# Nanobody design against a DUF4258 domain-containing protein

The target was a DUF4258 domain-containing protein from Gemmatimonadota.

Target sequence: MCRVWVPGKPPGHQAKARSCSNIERSAPAGSWIVERPGRDRRVVHVRVVDERRPGVVVRMRVYELRDGKLIREG

Starting nanobody, numbered sequentially rather than by an antibody scheme: QVQLQESGGGLVQAGGSLRLSCAASGSISSDDTMGWYRQAPGKEREFVAAISYRGRANYADSVKGRFTISRDNAKNTVYLQMNSLKPEDTAVYYCAVWNFLIPDDKYWGQGTQVTVSS

Co-folded model of the target and the binder:
């Protein structure tokens, strides 16, 4: 399951989680695609969408869920 | 842990302006959104405005065009410029910080009273 998170919007205005299939097509410029991998519940994967180009992923980040620390960035 | 300190509230006549500030201390990162909620007596706390680290702002419909949120990342401080104030803006204004990981676990300030007299 994935969700599109728009930084700067309140939590109640964010999109609901959905299938990760083709989710980039619905991701606005400057948004984050947040995924909690089913097999590793300790981490969160974030695909960072370009600030100007909708659906264009320019960065991947991995966070530790427990403390929110960034573990890896590529 | 994040601690939030609001300031700038007070009494103002309708049509007037106020500027609220909220300084955050502790662990604030570029993943954190800062914002303002308000609560009038007998009502539920409601969203007012929020701004991302990169400057993307969102507003409640009731304040669009009158309120402006801004953020100084070097000071971890968020501001709310409130213009054209109306009696219905009377409320306790709360600073809040949240992020994408645990969005329901916001950090809250103590609140600052804004009273708009008619």
């Amino acid at each position: 399951m994935c969700r599109v998170w728009v930084p700067g919007k309140p939590p109640g205005h964010q999109a609901k989680a959905r299938s990760c299939s083709n989710i980039e097509r619905s991701a606005p410029a400057g948004s984050w695609i947040v995924e909690r991998p089913g097999r590793d519940r300790r981490v969160v994967h974030v695909r960072v969408v370009d600030e100007r180009r909708p659906g264009v992923v320019v960065r991947m980040r991995v966070y530790e869920l427990r403390d929110g620390k960034l573990i890896r960035e590529g | 842990q994040v601690q939030l300190q609001e300031s700038g509230g007070g009494l103002v006549q309708a049509g007037g302006s106020l500027r609220l500030s909220c300084a955050a201390s502790g662990s604030i990162s570029s993943d954190d959104t800062m914002g303002w909620y308000r609560q009038a007596p007998g009502k539920e706390r409601e969203f007012v405005a929020a701004i991302s680290y990169r400057g993307r702002a969102n507003y409640a419909d009731s304040v669009k065009g009158r309120f402006t949120i801004s953020r100084d990342n070097a000071k971890n401080t968020v501001y709310l410029q409130m213009n054209s104030l109306k009696p219905e803006d009377t409320a306790v204004y709360y600073c809040a910080v949240w992020n994408f990981l645990i969005p329901d676990d916001k950090y809250w300030g103590q609140g600052t009273q804004v009273t708009v007299s008619s």

All structures and effects on binding described here were computed, not measured.

## Mutant 1

The mutant combining asparagine 99 to threonine with phenylalanine 100 to lysine showed a large loss in predicted affinity against the starting design, which remained the incumbent. In the binder's CDR3, Phe100 had nestled among the target's Trp5, Trp32, Val34, Val46 and Tyr63, while Asn99 only grazed Trp5. The mutant could not be placed reliably. A charged lysine probably suited that hydrophobic patch poorly, although neither edit was tested alone.

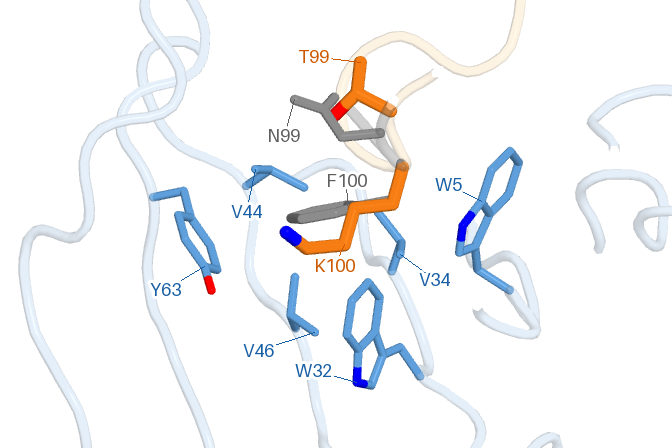
Asparagine 99 to threonine and phenylalanine 100 to lysine, with old side chains gray, new ones orange, and target residues including Trp5, Trp32 and Tyr63 blue. The close-ups each come from a single predicted structure, whose polar contacts are dashed; the description keeps to bonds found in a majority of the models.

## Mutant 2

By the model's reckoning, changing serine 52 to tyrosine and arginine 56 to threonine made a far weaker binder than the incumbent. In CDR2, Ser52 had rested against target Pro7, and Arg56 had hydrogen-bonded to the backbone of target Ala29. No dependable binding arrangement emerged. The tyrosine ring may have crowded the target loop, but the two edits could not be separated.

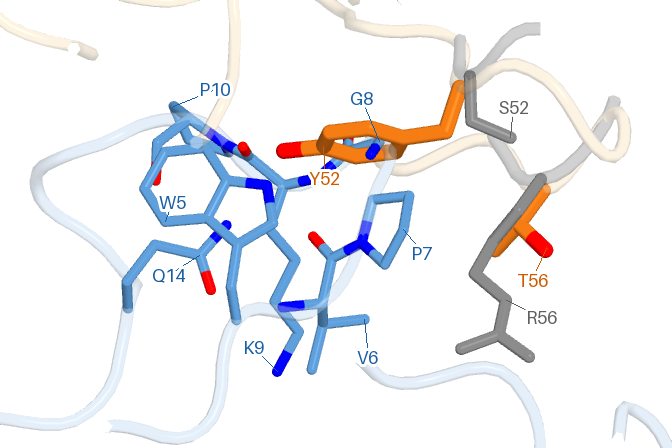
Serine 52 to tyrosine and arginine 56 to threonine, laid onto the earlier design's pose beside target Pro7, Gly8 and their neighbours.

## Mutant 3

With isoleucine 102 to arginine and aspartate 105 to histidine introduced, binding was predicted to improve, and this mutant became the incumbent. Neither CDR3 position had made a lasting contact. Arg102 now hydrogen-bonded to the backbone of target Leu65 and Arg66, while His105 stayed unengaged. Binder Leu101 also shifted from target Gly68 to Leu65. Arginine's reach and hydrogen-bond donors offered a likely explanation, though a contribution from His105 was not excluded.

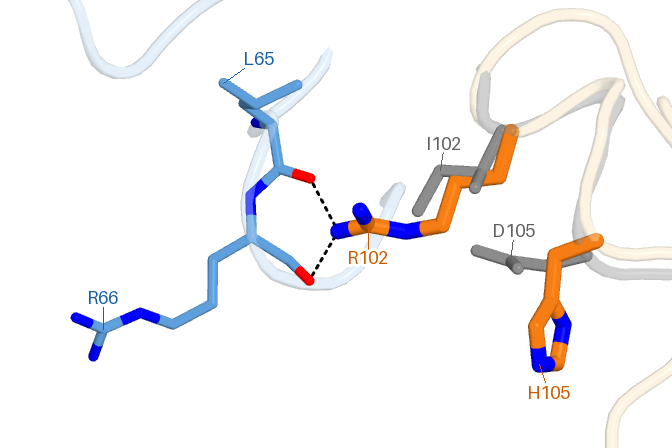
Isoleucine 102 to arginine and aspartate 105 to histidine, with target Leu65 and Arg66.

## Mutant 4

Serine 52 to threonine gave a loss in computed affinity and was dropped. Thr52 still lay against target Pro7, but binder Thr33 lost its hold on target Gly8, and binder Arg54 lost its salt bridge to target Glu51. Gains by binder Arg56 at the target's Gly30 backbone, and by binder Leu101 at target Tyr63 and Gly68, did not compensate. The extra methyl group may have nudged neighbouring residues out of position.

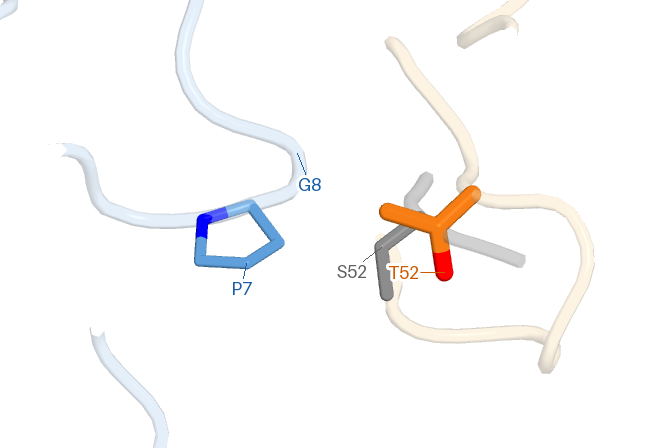
Serine 52 to threonine, with target Pro7 and Gly8.

## Mutant 5

The model judged serine 52 to asparagine with lysine 106 to tyrosine a far weaker binder than the incumbent. Ser52 had contacted target Pro7, and Lys106 target Pro11, but the mutant's placement was too uncertain to assign contacts. The result was consistent with limited room at position 52, although the tyrosine could also have been responsible.

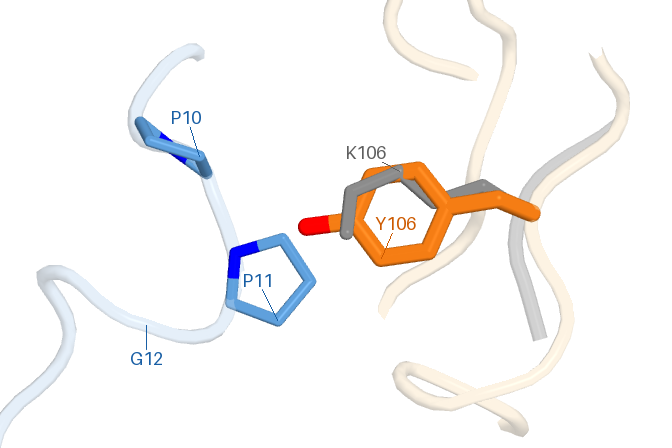
Lysine 106 to tyrosine, with target Pro10, Pro11 and Gly12.

## Mutant 6

When tryptophan 98 to isoleucine was introduced, modelled binding improved, and the edit joined the incumbent. Trp98 in CDR3 had leaned on target Trp5, Pro10 and Pro11 and hydrogen-bonded to the Lys9 backbone. Ile98 kept only Trp5 and Pro11.

Elsewhere, binder Asp31 recovered its original salt bridge to target Arg61, and binder Leu101 left target Leu65 for Tyr63 and Gly68. The smaller hydrophobic side chain may have let the rest of the interface settle, outweighing its own lost contacts.

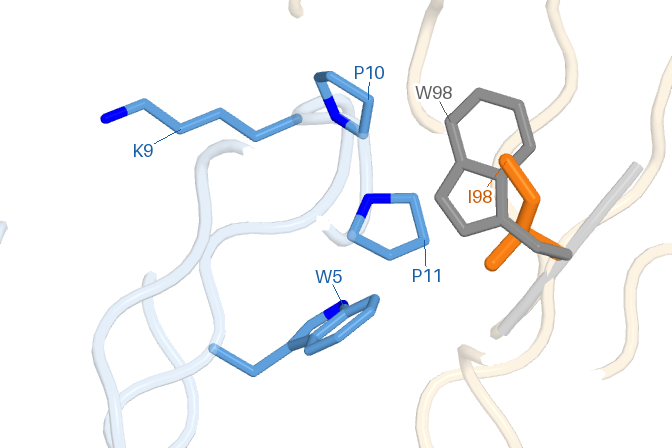
Tryptophan 98 to isoleucine, with target Trp5, Lys9, Pro10 and Pro11.

## Mutant 7

Serine 29 to threonine produced essentially no change in predicted affinity and was not kept. Neither side chain at this CDR1 position made a persistent contact with the target, which probably explained why the added methyl group mattered so little.

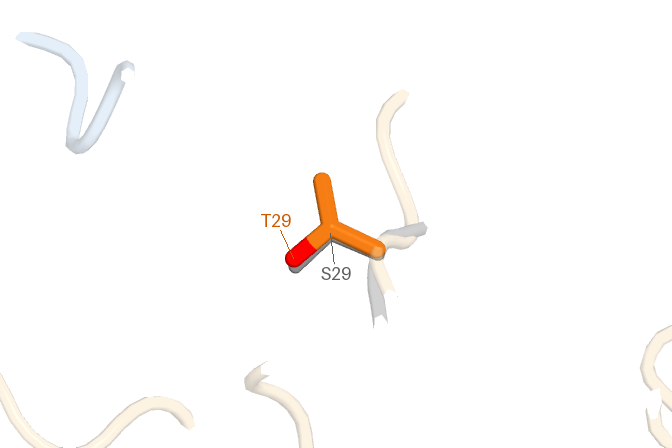
Serine 29 to threonine, with no target residue near enough to be drawn.

## Mutant 8

As modelled, leucine 101 to phenylalanine made a much weaker binder than the incumbent. Leu101 had fitted against target Val44, Tyr63 and Gly68. The ring kept Val44 and Gly68 but exchanged Tyr63 for Leu65. Both side chains are hydrophobic, so the loss suggested that shape mattered here, with a flat ring fitting less well than a branched aliphatic group.

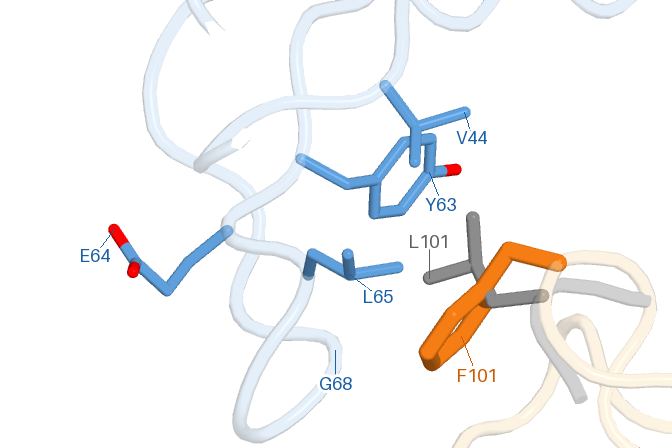
Leucine 101 to phenylalanine, with target Val44, Tyr63, Leu65 and Gly68.

## Mutant 9

With leucine 101 to alanine, binding was predicted to weaken sharply, so leucine stayed. Where Leu101 had pressed against target Val44, Tyr63 and Gly68, alanine merely brushed Val44 and Leu65. Binder Arg56 and Arg102 also lost hydrogen bonds to the target backbone at Ala29 and Leu65, respectively. A lone methyl group was apparently too small to cover this surface.

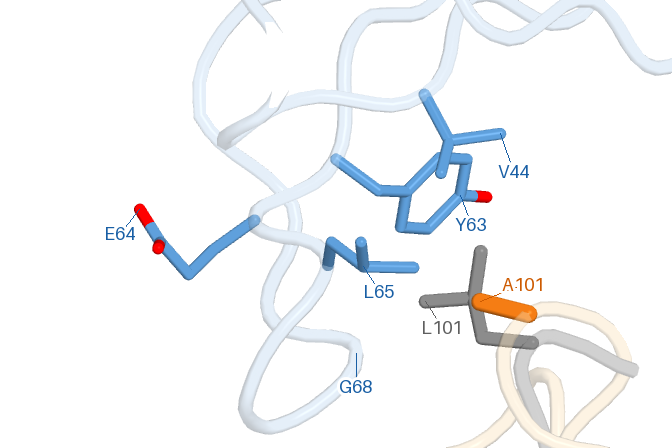
Leucine 101 to alanine, with target Val44, Tyr63, Leu65 and Gly68.

## Mutant 10

Arginine 54 to lysine left computed affinity about unchanged, and the incumbent stood. Arg54 in CDR2 had both lain along target Glu51 and formed a salt bridge with it. Lysine gave up the packing but preserved the bridge, suggesting that positive charge mattered more than the shape of the group carrying it.

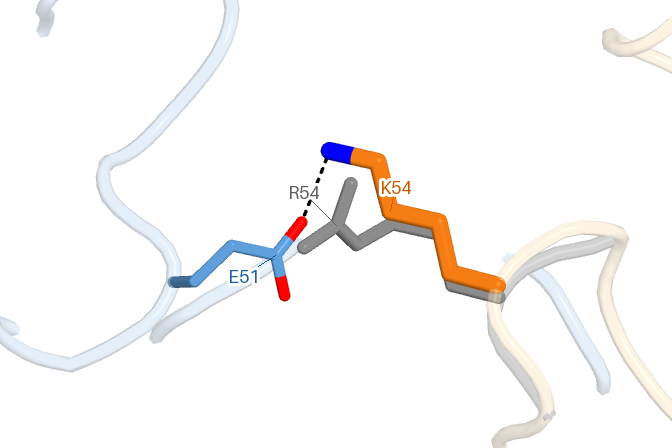
Arginine 54 to lysine, with target Glu51.

## Mutant 11

By the model's estimate, serine 52 to threonine with arginine 56 to methionine bound far more weakly than the incumbent. Arg56 had offered a hydrogen bond to the target's Ala29 backbone and a salt bridge to Glu51, whereas uncharged Met56 only skimmed target Pro7.

Thr52 stayed against Pro7, but binder Thr33 again let go of target Gly8, and framework Phe47 lost target His13. Threonine alone had cost less in an earlier background, so removing the arginine probably added to the damage.

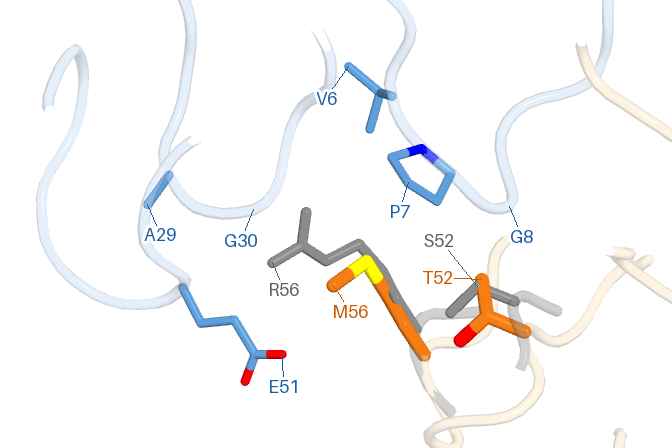
Serine 52 to threonine and arginine 56 to methionine, with target Pro7, Gly8, Ala29 and Glu51.

## Mutant 12

Once proline 103 to methionine was introduced, predicted binding weakened, and the edit was discarded. Pro103 had sat against target Trp5 and Pro11. Methionine kept both and also reached Arg3 and Gln14, while binder His105 replaced Lys106 against target Pro11. The broader contacts did not explain the loss. Proline's rigid ring may have helped hold CDR3 in shape.

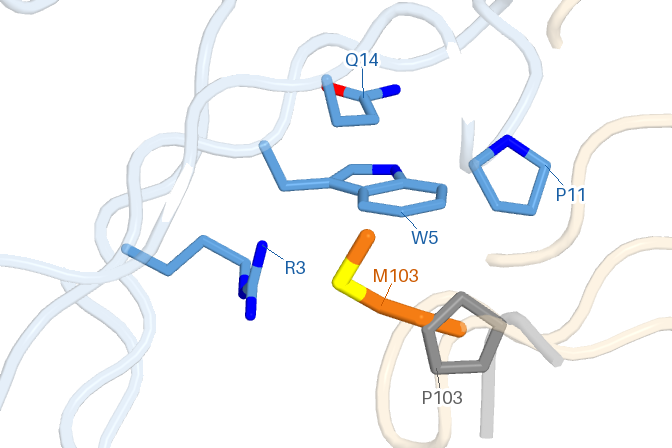
Proline 103 to methionine, with target Arg3, Trp5, Pro11 and Gln14.

## Mutant 13

Threonine 33 to leucine brought no clear change in modelled affinity and was not carried forward. Leucine at this CDR1 position still touched target Gly8 but lacked the hydroxyl to bond with its backbone. Binder Arg56 also lost its bond to target Ala29, and binder Ile98 its contact with target Trp5. These interactions seemed either dispensable or offset by leucine's larger nonpolar surface.

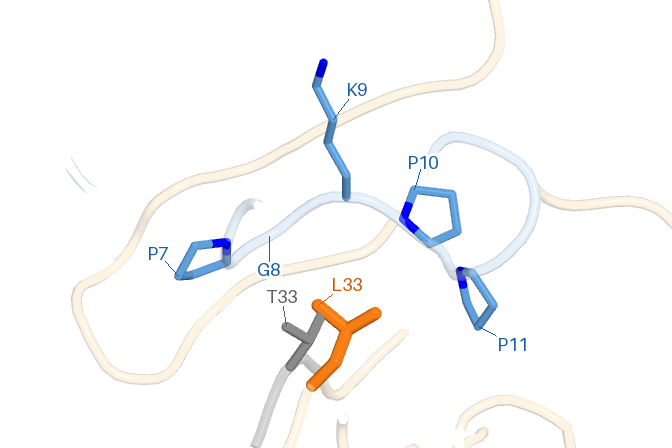
Threonine 33 to leucine, with target residues Pro7 through Pro11.

## Mutant 14

The model rated isoleucine 51 to valine about as good a binder as the incumbent, which was retained. Both side chains made only glancing contact with target Gly8, so trimming this CDR2 residue probably removed little of value. Binder Arg56 picked up a contact with target Val6 without evident benefit.

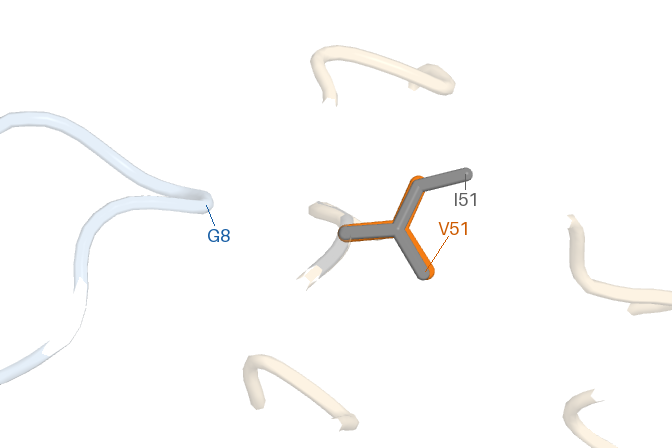
Isoleucine 51 to valine, with target Gly8.

## Mutant 15

With lysine 106 to proline, binding was predicted to improve, making this the new incumbent. Lys106 had rested on target Pro11, whereas Pro106 had no stable contact with the target, so the contacts did not account for the gain. Proline restricts the backbone and may have steadied the end of CDR3 in a useful conformation.

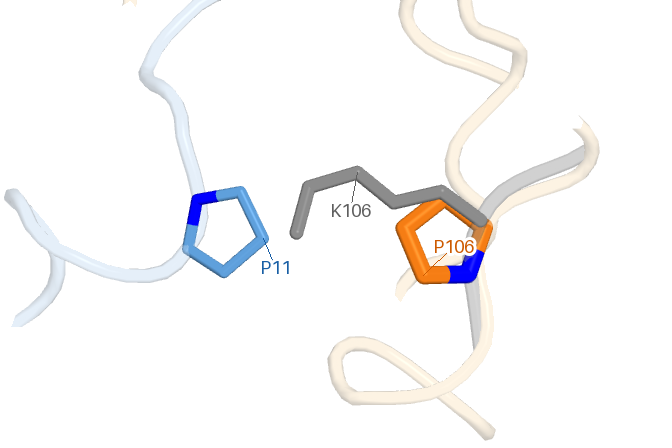
Lysine 106 to proline, with target Pro11.

## Mutant 16

Leucine 101 to isoleucine gave about the same computed affinity and was not adopted. Isoleucine preserved the contacts with target Val44, Tyr63 and Gly68 and added Leu65. Binder Arg102 gained packing against target Arg66 and Asp67, while binder Arg56 and Ile98 lost target Ala29 and Trp5, respectively. Taken with the phenylalanine and alanine results, this pointed to a preference for a medium-sized aliphatic side chain.

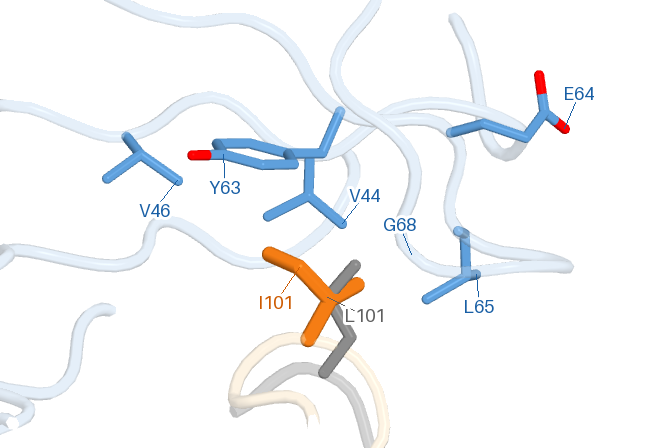
Leucine 101 to isoleucine, with target Val44, Tyr63, Leu65 and Gly68.

## The final design

The best design was mutant 15, predicted to bind far better than the starting nanobody. It carried tryptophan 98 to isoleucine, isoleucine 102 to arginine, aspartate 105 to histidine and lysine 106 to proline, all in CDR3, and its interface was modelled with confidence.

Final sequence: QVQLQESGGGLVQAGGSLRLSCAASGSISSDDTMGWYRQAPGKEREFVAAISYRGRANYADSVKGRFTISRDNAKNTVYLQMNSLKPEDTAVYYCAVINFLRPDHPYWGQGTQVTVSS

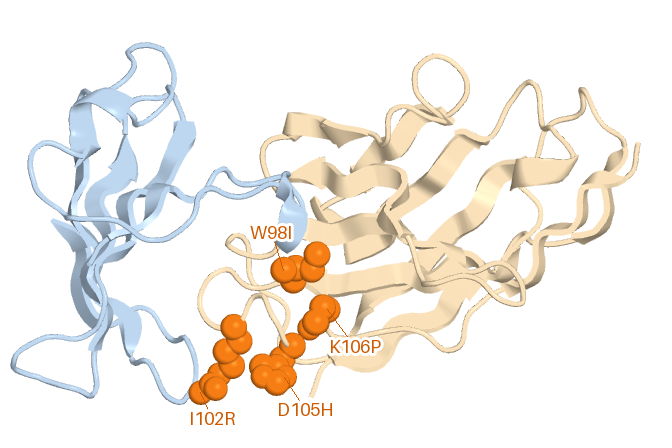
The whole final complex, with the target pale blue, the binder pale orange, and side chains that differ from the start as orange spheres.

## What the target wants from a binder

The predictions favored a hydrophobic CDR3 with closely matched side-chain sizes. Aromatic Phe100 covered the target's strand surface around Trp5, Trp32 and Tyr63, with leucine or isoleucine beside it at 101. Isoleucine at 98 and proline at 103 met target Trp5 and Pro11. Arg102, introduced together with His105, bonded to the target backbone at Leu65 and Arg66, and proline was preferred to lysine at 106 despite making no lasting contact.

Around this core, the favored designs kept a small serine at 52 against target Pro7, a positive charge at 54 for target Glu51, and arginine at 56. Position 33 accepted threonine or leucine against target Gly8. Binder Asp31 paired with target Arg61, while binder Phe47 and Asn58 met the target stretch from Gly8 to His13, though these binder positions were never varied.

The predictions argued against enlarging Ser52, placing phenylalanine or alanine at 101, and replacing Pro103 with methionine. Lysine at 100 and the removal of Arg56 also looked unfavorable, but were seen only alongside other edits. Added contacts alone were a poor guide to predicted affinity, and fit appeared to matter more.